Researcher: The target, a cyclic nucleotide-binding domain-containing protein from Dactylosporangium sp. NBC_01737, reads: MLTDVDLLAAHPFLAGVQPRFVERLAGFARRATARPGEQLIREGEPAGTWYLLREGYVDLTVRIADRGEVVVDTIGPGQVLGWSWLFPPCRWHFSAVAVEPVLAIALDGPKVRGLCDTELAFGYDLTSRFLAVMLQRMQATRFRLVCRDIAPSRDATSRGDGT
The starting minibinder reads: MKKNLLKIFQILLYSAVEFYRRYYVYKQDDDDDDDDDDDFIEEFESMMEKLIKVFFAVKKIIKSQ

Computed backbone of the complex, before any changes:
Amino acid sequence: MLTDVDLLAAHPFLAGVQPRFVERLAGFARRATARPGEQLIREGEPAGTWYLLREGYVDLTVRIADRGEVVVDTIGPGQVLGWSWLFPPCRWHFSAVAVEPVLAIALDGPKVRGLCDTELAFGYDLTSRFLAVMLQRMQATRFRLVCRDIAPSRDATSRGDGT
Amino acid sequence: MKKNLLKIFQILLYSAVEFYRRYYVYKQDDDDDDDDDDDFIEEFESMMEKLIKVFFAVKKIIKSQ
């Protein structure tokens, strides 16, 4: 039977995190599930619980006037959901909805932020990981922005993943 | 390691997240002008450069321990 420490240590987002910090994180973690259609985070609400996805896919969405909820990205196993808890005002920039059954590790943002503030080596390490995620997502977005006139994008319903 | 410097890096991450969200608002605009696209692309590239510099600055601080 896998422990919460085992699940955290195996998650790609935490690859290379020192074992002592993985143990501390396990104290702030719980296992979470979501059914298809269930909302994990809601844009504009206080950013508290964030997730490491283990199984299933989640659509990241924004509310746009005159268009409703628009899918920004689809994230899946091995990826992180939610970063707005790390910085004031600690409110979600996106909504997130499960598109199939999800297994995740839920993490208490305020407690993890406390760990970042008391263990600066961990704080810098975690911040670098979120920077890498953001850079990767922006690079993918830049590619679509540059290439739109060459290969017209298909709508989100035909792709199914929102990227 | 300085806590104030870490907070500065996290503020820049916040700025990037805000910018990334604005991109999707911009992308959904049906009134797409070529000149407006060039200005937005320049702003996007500027944010990317800032993030890259911060990422490497953070990595350098981690290595210096």
């Amino acid at each position: 039977m896998l422990t919460d420490v085992d699940l955290l240590a195996a998650h790609p987002f935490l690859a290379g995190v020192q074992p002592r910090f993985v143990e501390r994180l396990a104290g702030f973690a719980r296992r979470a599930t979501a059914r298809p259609g269930e909302q994990l985070i809601r844009e504009g609400e206080p950013a508290g619980t964030w997730y490491l996805l283990r199984e299933g896919y989640v659509d990241l969405t924004v509310r746009i006037a005159d268009r409703g909820e628009v899918v920004v990205d689809t994230i899946g196993p091995g990826q992180v959901l939610g970063w707005s808890w790390l910085f004031p005002p600690c409110r979600w920039h996106f909504s997130a909805v499960a598109v199939e059954p999800v297994l995740a590790i839920a993490l208490d943002g305020p407690k993890v932020r406390g760990l970042c503030d008391t263990e600066l080596a961990f704080g810098y390490d975690l911040t670098s990981r979120f920077l890498a995620v953001m850079l990767q997502r922006m690079q993918a977005t830049r590619f679509r922005l540059v290439c739109r006139d060459i290969a017209p994008s298909r709508d989100a319903t035909s792709r199914g993943d929102g990227t | 390691m300085k806590k104030n410097l870490l907070k500065i890096f996290q503020i820049l991450l916040y700025s990037a997240v805000e910018f990334y969200r604005r991109y999707y608002v911009y992308k959904q605009d049906d009134d797409d002008d070529d000149d407006d696209d060039d200005d937005f692309i320049e702003e996007f590239e500027s944010m990317m450069e800032k993030l890259i510099k911060v990422f490497f600055a953070v990595k350098k601080i981690i290595k210096s321990q």
Where do they meet?

Modeller: The binder's two helices lie against a largely hydrophobic surface. The first runs from the target's Tyr124 past Phe87 and His93 to Val72; the second covers its Leu135, Met138 and Arg142. All structures and binding effects here are computed, not measured. Edited residues are the binder's, and their partners the target's.

Researcher: Leu6 touches Tyr124, Gln10 hydrogen-bonds to Thr127, and Val17 rests against Trp83. What about Leu6Phe, Gln10Arg and Val17Thr?

Modeller: The variant ranks worse. Arg10 trades Thr127 for a salt bridge with Asp117, and Thr17 hydrogen-bonds to Trp83. Phe6 reaches Leu120, possibly displacing the binder's Met1, which loses its contacts.

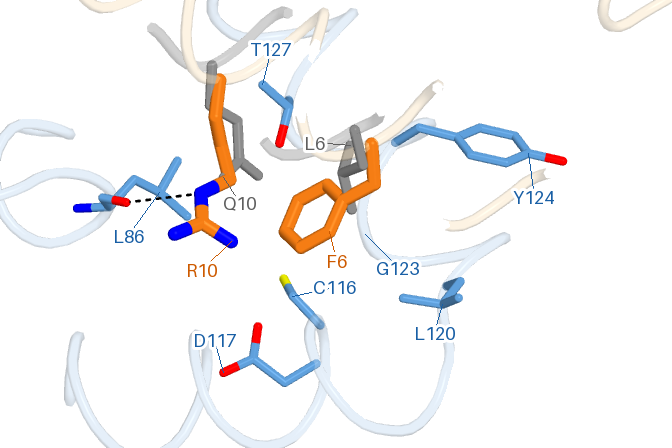
Leu6Phe and Gln10Arg near Tyr124 and Asp117, with old side chains gray, new ones orange and target residues blue. The close-ups each come from a single predicted structure, whose polar contacts are dashed; a bond that most other predictions lack is treated as absent in the text.

Researcher: And Tyr24Met, Gln28Met and Phe44Asp? Tyr24 hydrogen-bonds to Val72's backbone, Gln28 touches Ile64 and Val70, and Phe44 covers Met138.

Modeller: A large predicted loss. Met24 keeps only packing, Met28 just grazes Arg67, and Asp44 has no stable partner. A carboxylate probably cannot replace a ring on that hydrophobic patch.

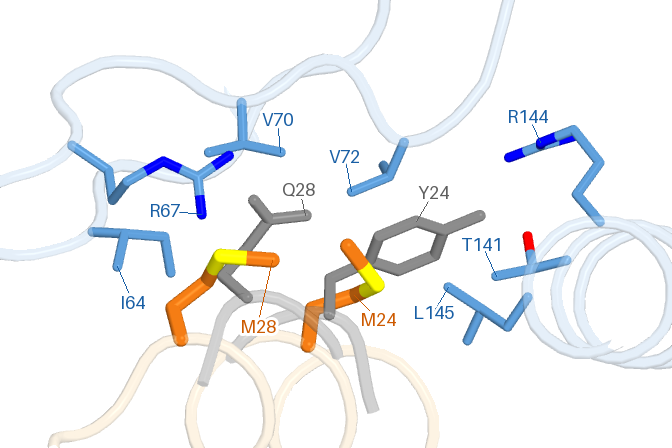
Tyr24Met and Gln28Met near Val70 and Val72.

Researcher: Leu13 nestles against Phe87 and Leu131, while Tyr14 and Glu18 touch His93. How do Leu13Gly, Tyr14Trp and Glu18Asn fare?

Modeller: Far worse, with no reliable binding position predicted. Glycine removes a central hydrophobic side chain and destabilizes helices, making it a plausible culprit.

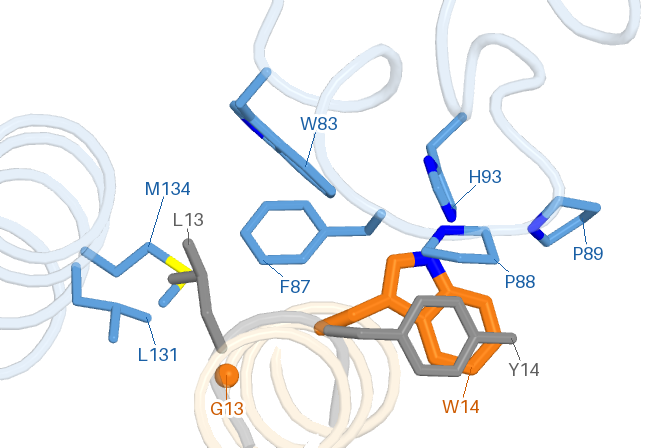
Leu13Gly and Tyr14Trp with Phe87, His93 and Leu131.

Researcher: What about Val17Thr, Arg21Lys and Tyr24Thr? The old residues meet Trp83, Glu43 and Val72, respectively.

Modeller: This ranks better and becomes the best design so far. Thr17 hydrogen-bonds to Trp83, Lys21 preserves the Glu43 salt bridge and adds Val62, and Thr24 still touches Val72. Threonine may suit Trp83 by offering a hydroxyl at valine's size, though the credit cannot be divided.

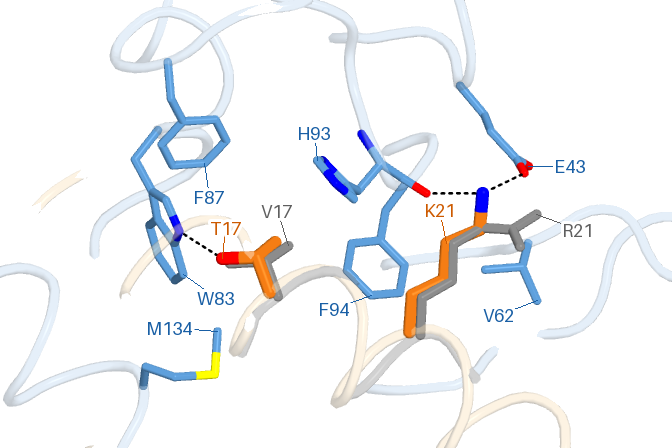
Arg21Lys and Val17Thr near Glu43, Trp83 and His93.

Researcher: From there, Lys2Ile, Leu6Phe and Glu45Asp? Lys2 and Leu6 make backbone hydrogen bonds with Tyr124; Glu45 pairs with Arg142.

Modeller: Binding is predicted to weaken sharply. Asp45 keeps its salt bridge, but both Tyr124 hydrogen bonds go. Ile2 and Phe6 meet Leu120, perhaps crowding out the binder's Met1.

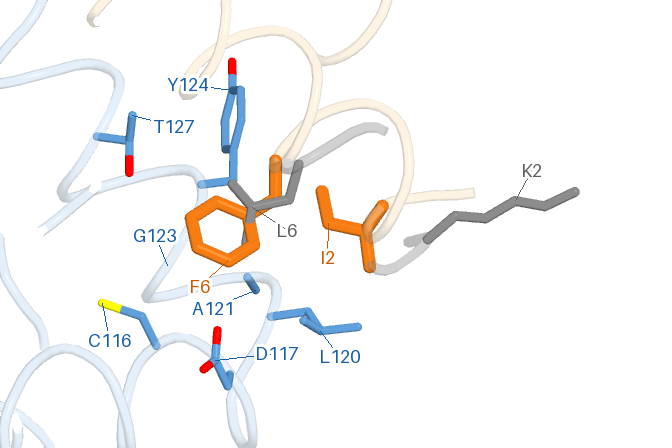
Leu6Phe and Lys2Ile around Leu120 and Tyr124.

Researcher: Suppose Leu6Phe and Glu45Asp come with Lys27Phe, replacing a positive charge near Arg144?

Modeller: That scores far below the best design so far. Phe27 removes the like-charge pairing and reaches Leu145, and Asp45 holds Arg142, but Phe6 leaves Tyr124. The binder's Met1 detaches again, suggesting the ring is too bulky.

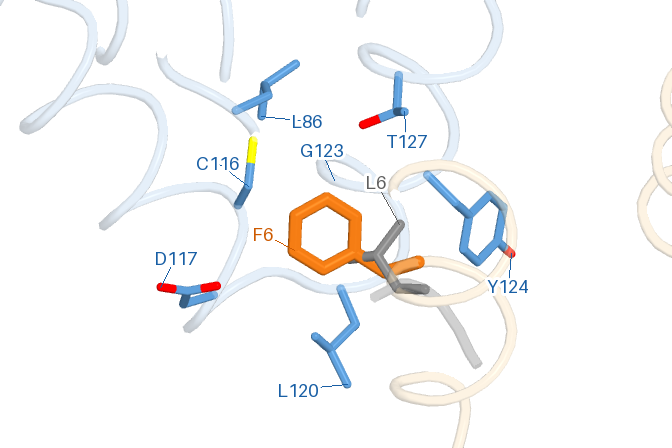
Leu6Phe near Cys116, Gly123 and Tyr124.

Researcher: And Leu6Phe and Lys27Phe with Gln28Tyr, where glutamine touches Ile64 and Val70?

Modeller: A predicted loss. Tyr28 exchanges Ile64 for Val72, and Phe27 meets Leu145. Phe6 touches Tyr124 without the hydrogen bond, and the binder's Met1 comes away, again consistent with crowding.

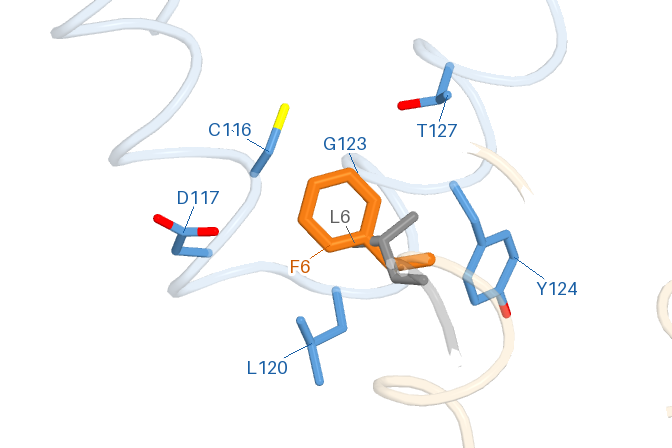
Leu6Phe beside Tyr124 and Thr127.

Researcher: Leu13 contacts Trp83 and Phe130, Thr24 contacts Val72, and Met48 spans Met138 and Gln139. What do Leu13Ile, Thr24Ser and Met48Val do?

Modeller: By the model, the variant is much less likely to bind. Ser24 keeps Val72, but Ile13 loses both aromatic partners and Val48 loses Gln139. Side chains that branch near the backbone may fit these positions poorly.

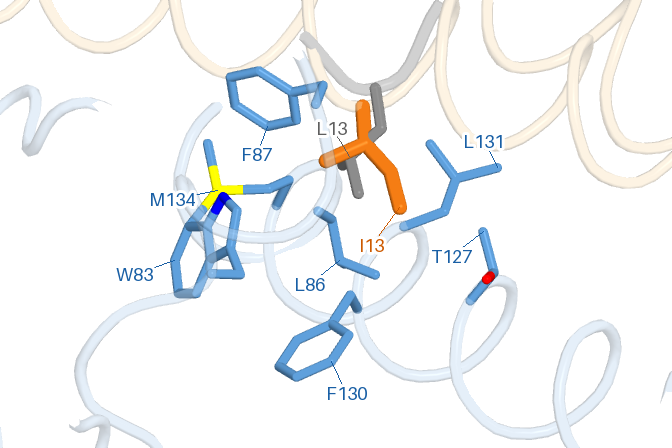
Leu13Ile among Trp83, Phe87 and Phe130.

Researcher: How about Lys3Arg, Tyr20Phe and Val58Phe? Lys3 touches Asp117 and Leu120, Tyr20 lies against Phe94 and Met134, and Val58 meets Tyr124 and Ser128.

Modeller: They rank far worse. Arg3 hydrogen-bonds to Asp117's backbone but leaves Leu120, Phe20 adds Met138 and Thr141, and Phe58 finds no lasting contact. Its ring may not fit where valine does.

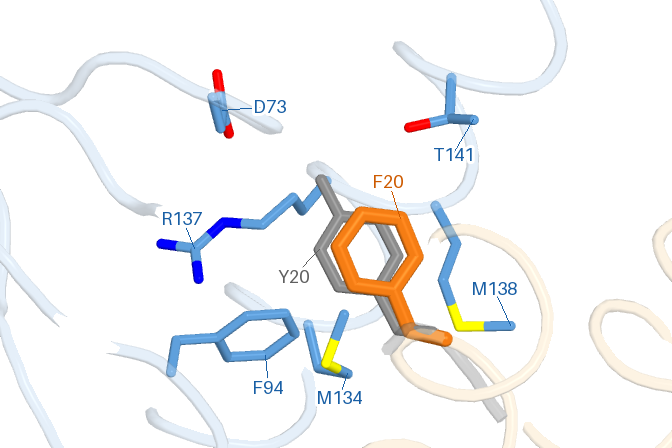
Tyr20Phe near Phe94, Met134 and Thr141.

Researcher: Phe9 touches Tyr124, Thr24 touches Val72, and Leu51 touches Leu135. What follows from Phe9Ala, Thr24Ile and Leu51Ile?

Modeller: The variant scores below the best design so far. All three keep those partners, but the binder shifts and its first two residues lose Tyr124. The contacts don't reveal which edit is responsible.

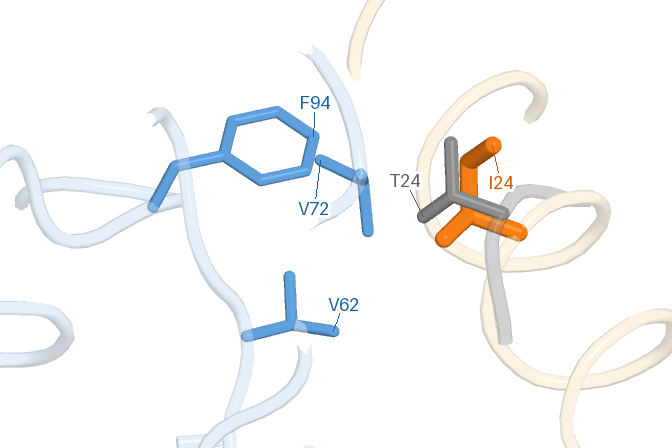
Thr24Ile beside Val62 and Val72.

Researcher: And Tyr14Lys, Glu45Asp and Ile62Ala? Tyr14 covers Phe87, Pro89 and His93, Glu45 pairs with Arg142, and Ile62 meets Tyr124.

Modeller: Binding is predicted to weaken. Asp45 keeps its bridge. Lys14 hydrogen-bonds to Pro88's backbone but abandons Pro89 and His93, while Ala62 loses Tyr124. Reduced packing is the likely cost.

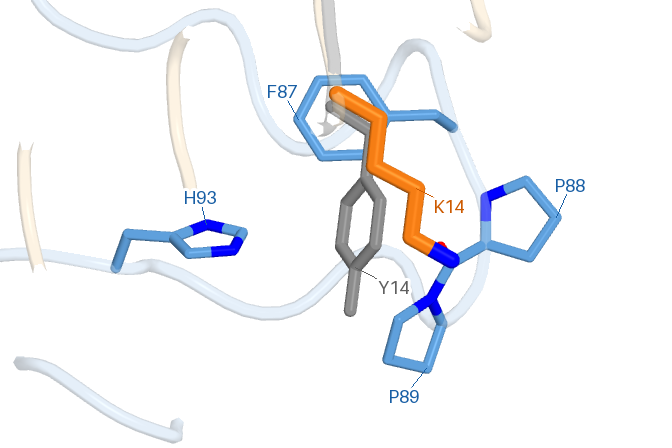
Tyr14Lys near Phe87, Pro89 and His93.

Researcher: What of Met1Ser, Lys2Ile and Gln10Arg? Met1 covers Leu120, Ala121 and Tyr124, Lys2 also meets Tyr124, and Gln10 bonds to Thr127.

Modeller: A large predicted loss. Ser1 makes no consistent contact, Ile2 touches only Leu120, and Arg10 turns to Asp117, which the binder's Lys3 and Lys7 release. The new salt bridge may merely replace existing interactions.

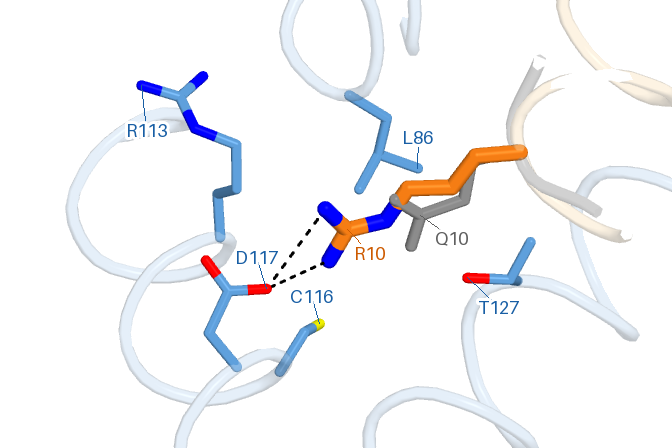
Gln10Arg near Asp117 and Thr127.

Researcher: Leu13 sits among aromatic rings, Asp30 grazes Arg67, and Phe55 spans Ser128 to Leu135. How do Leu13Val, Asp30Arg and Phe55Leu rank?

Modeller: Far worse, and the model cannot place the binder reliably. Two hydrophobic side chains shrink and a positive charge is introduced near Arg67; any of these could contribute.

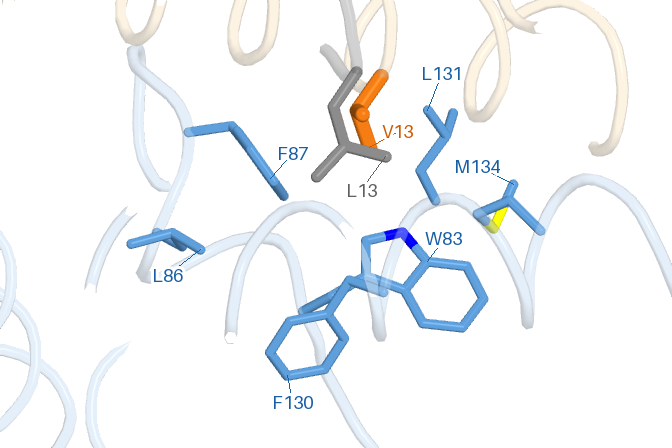
Leu13Val with Trp83, Phe87 and Phe130.

Researcher: What about Phe19Asn, Tyr26Trp and Gln28Met? Phe19 touches Met138, Tyr26 has no regular partner, and Gln28 meets Ile64, Val70 and Arg67.

Modeller: A predicted gain, so all three carry forward. Asn19 only brushes Met138, Trp26 stays unengaged, and Met28 lies on Val70 and Val72. The binder's Tyr20 gains a hydrogen bond to Thr141. Methionine plausibly suits the valines, but it also appears in a losing variant, so its contribution is uncertain.

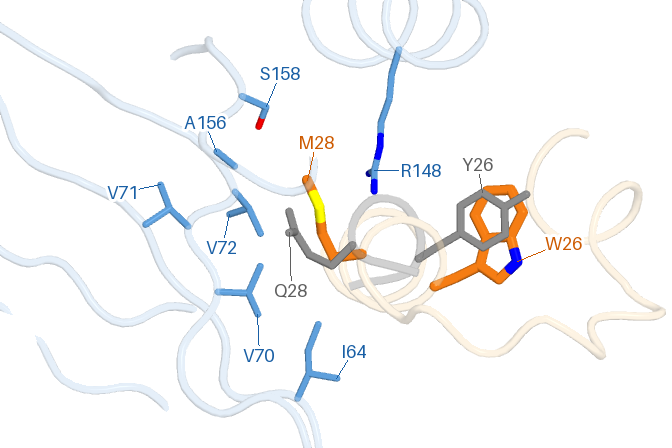
Gln28Met and Tyr26Trp, with Val70, Val72 and Arg148.

Researcher: On that design, Leu5Val, Gln10Arg and Tyr14Lys? Leu5 skims Tyr124, Gln10 bonds to Thr127, and Tyr14 covers Pro89 and His93.

Modeller: The variant scores far below it. Val5 settles against Tyr124, but the binder's Lys2 and Leu6 lose their hydrogen bonds there. Arg10 pairs with Asp117 and Lys14 with Pro88's backbone, apparently poor substitutes for the old contacts.

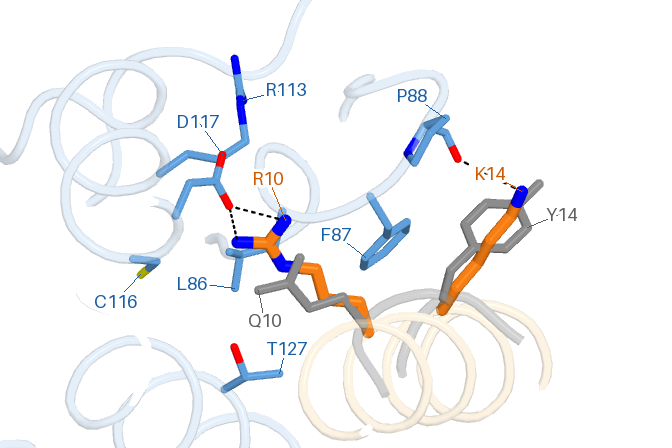
Gln10Arg and Tyr14Lys near Asp117, Thr127 and Phe87.

Researcher: And Lys2Ile, Gln10Arg and Met48Gln? Lys2 bonds to Tyr124, Gln10 to Thr127, and Met48 stretches from Leu135 to Arg142.

Modeller: Binding is much less likely, by the model. Ile2 moves to Leu120, Arg10 to Asp117, and the binder's Met1 detaches. Gln48 keeps only Leu135 and Met138, hydrophobic neighbors that probably suit an amide poorly.

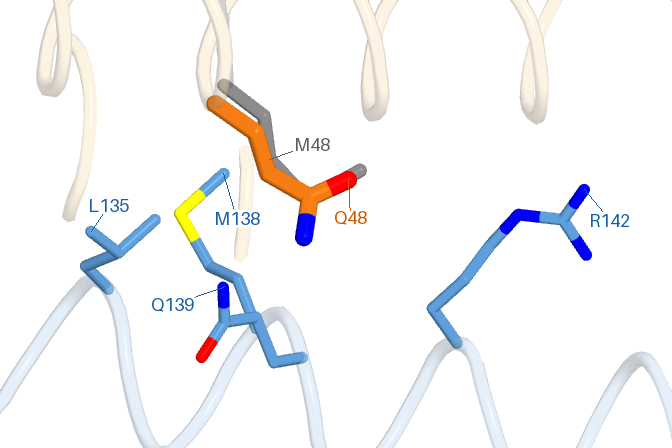
Met48Gln near Leu135, Met138 and Arg142.

Researcher: Asp30 pairs with Arg67, Glu45 with Arg142, and Val58 touches Ser128. What about Asp30Glu, Glu45Asp and Val58Glu?

Modeller: The variant ranks worse. Both salt bridges survive, though Asp45 loses its packing. Glu58 hydrogen-bonds to Tyr124 and Ser128, perhaps too little repayment for partly burying a charge.

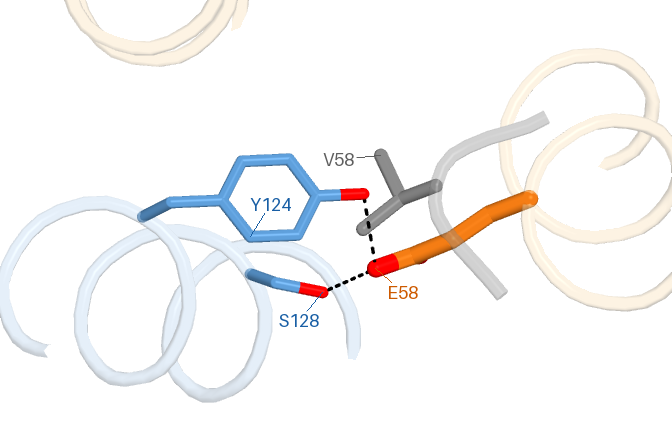
Val58Glu beside Tyr124 and Ser128, with the old binder overlaid on the new pose.

Researcher: Which design is best overall?

Modeller: The one carrying Val17Thr, Phe19Asn, Arg21Lys, Tyr24Thr, Tyr26Trp and Gln28Met. It ranks far better than the start, with a confidently predicted interface: MKKNLLKIFQILLYSATENYKRYTVWKMDDDDDDDDDDDFIEEFESMMEKLIKVFFAVKKIIKSQ

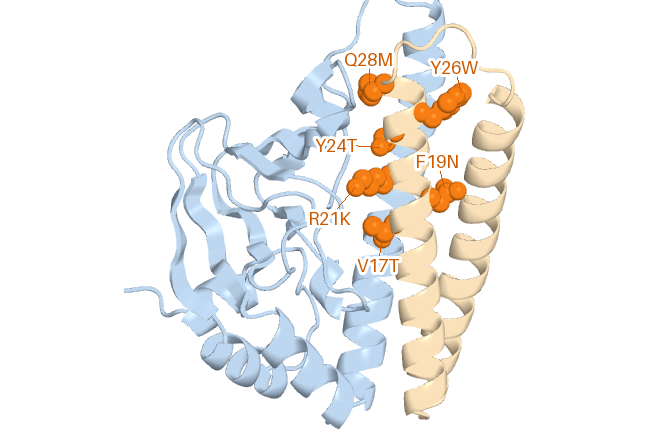
The final complex, with the target pale blue, the binder pale orange and changed side chains as orange spheres.

Researcher: What does this target want from a binder?

Modeller: The predictions favor a hydrophobic center: binder Leu13 among the target's aromatic rings, Tyr14 against Pro89 and His93, and Phe44, Met48 and Phe55 along the helix bearing Ser128 to Arg142. Binder Met1, Leu6, Val58 and Ile62 supply flexible or compact nonpolar packing around the target's Tyr124 and Ser128, while Thr24 and Met28 cover its Val72.

The favored polar pairs, binder first, are Gln10 with Thr127, Thr17 with Trp83, Tyr20 with Thr141, Lys21 with Glu43, Asp30 with Arg67 and Glu45 with Arg142.

The predictions argue against phenylalanine at binder position 6, isoleucine at 2, arginine at 10, lysine at 14, aspartate at 45, and replacing Leu13, Phe44, Met48 or Val58. Because every edit comes with others, these are patterns across variants rather than isolated effects.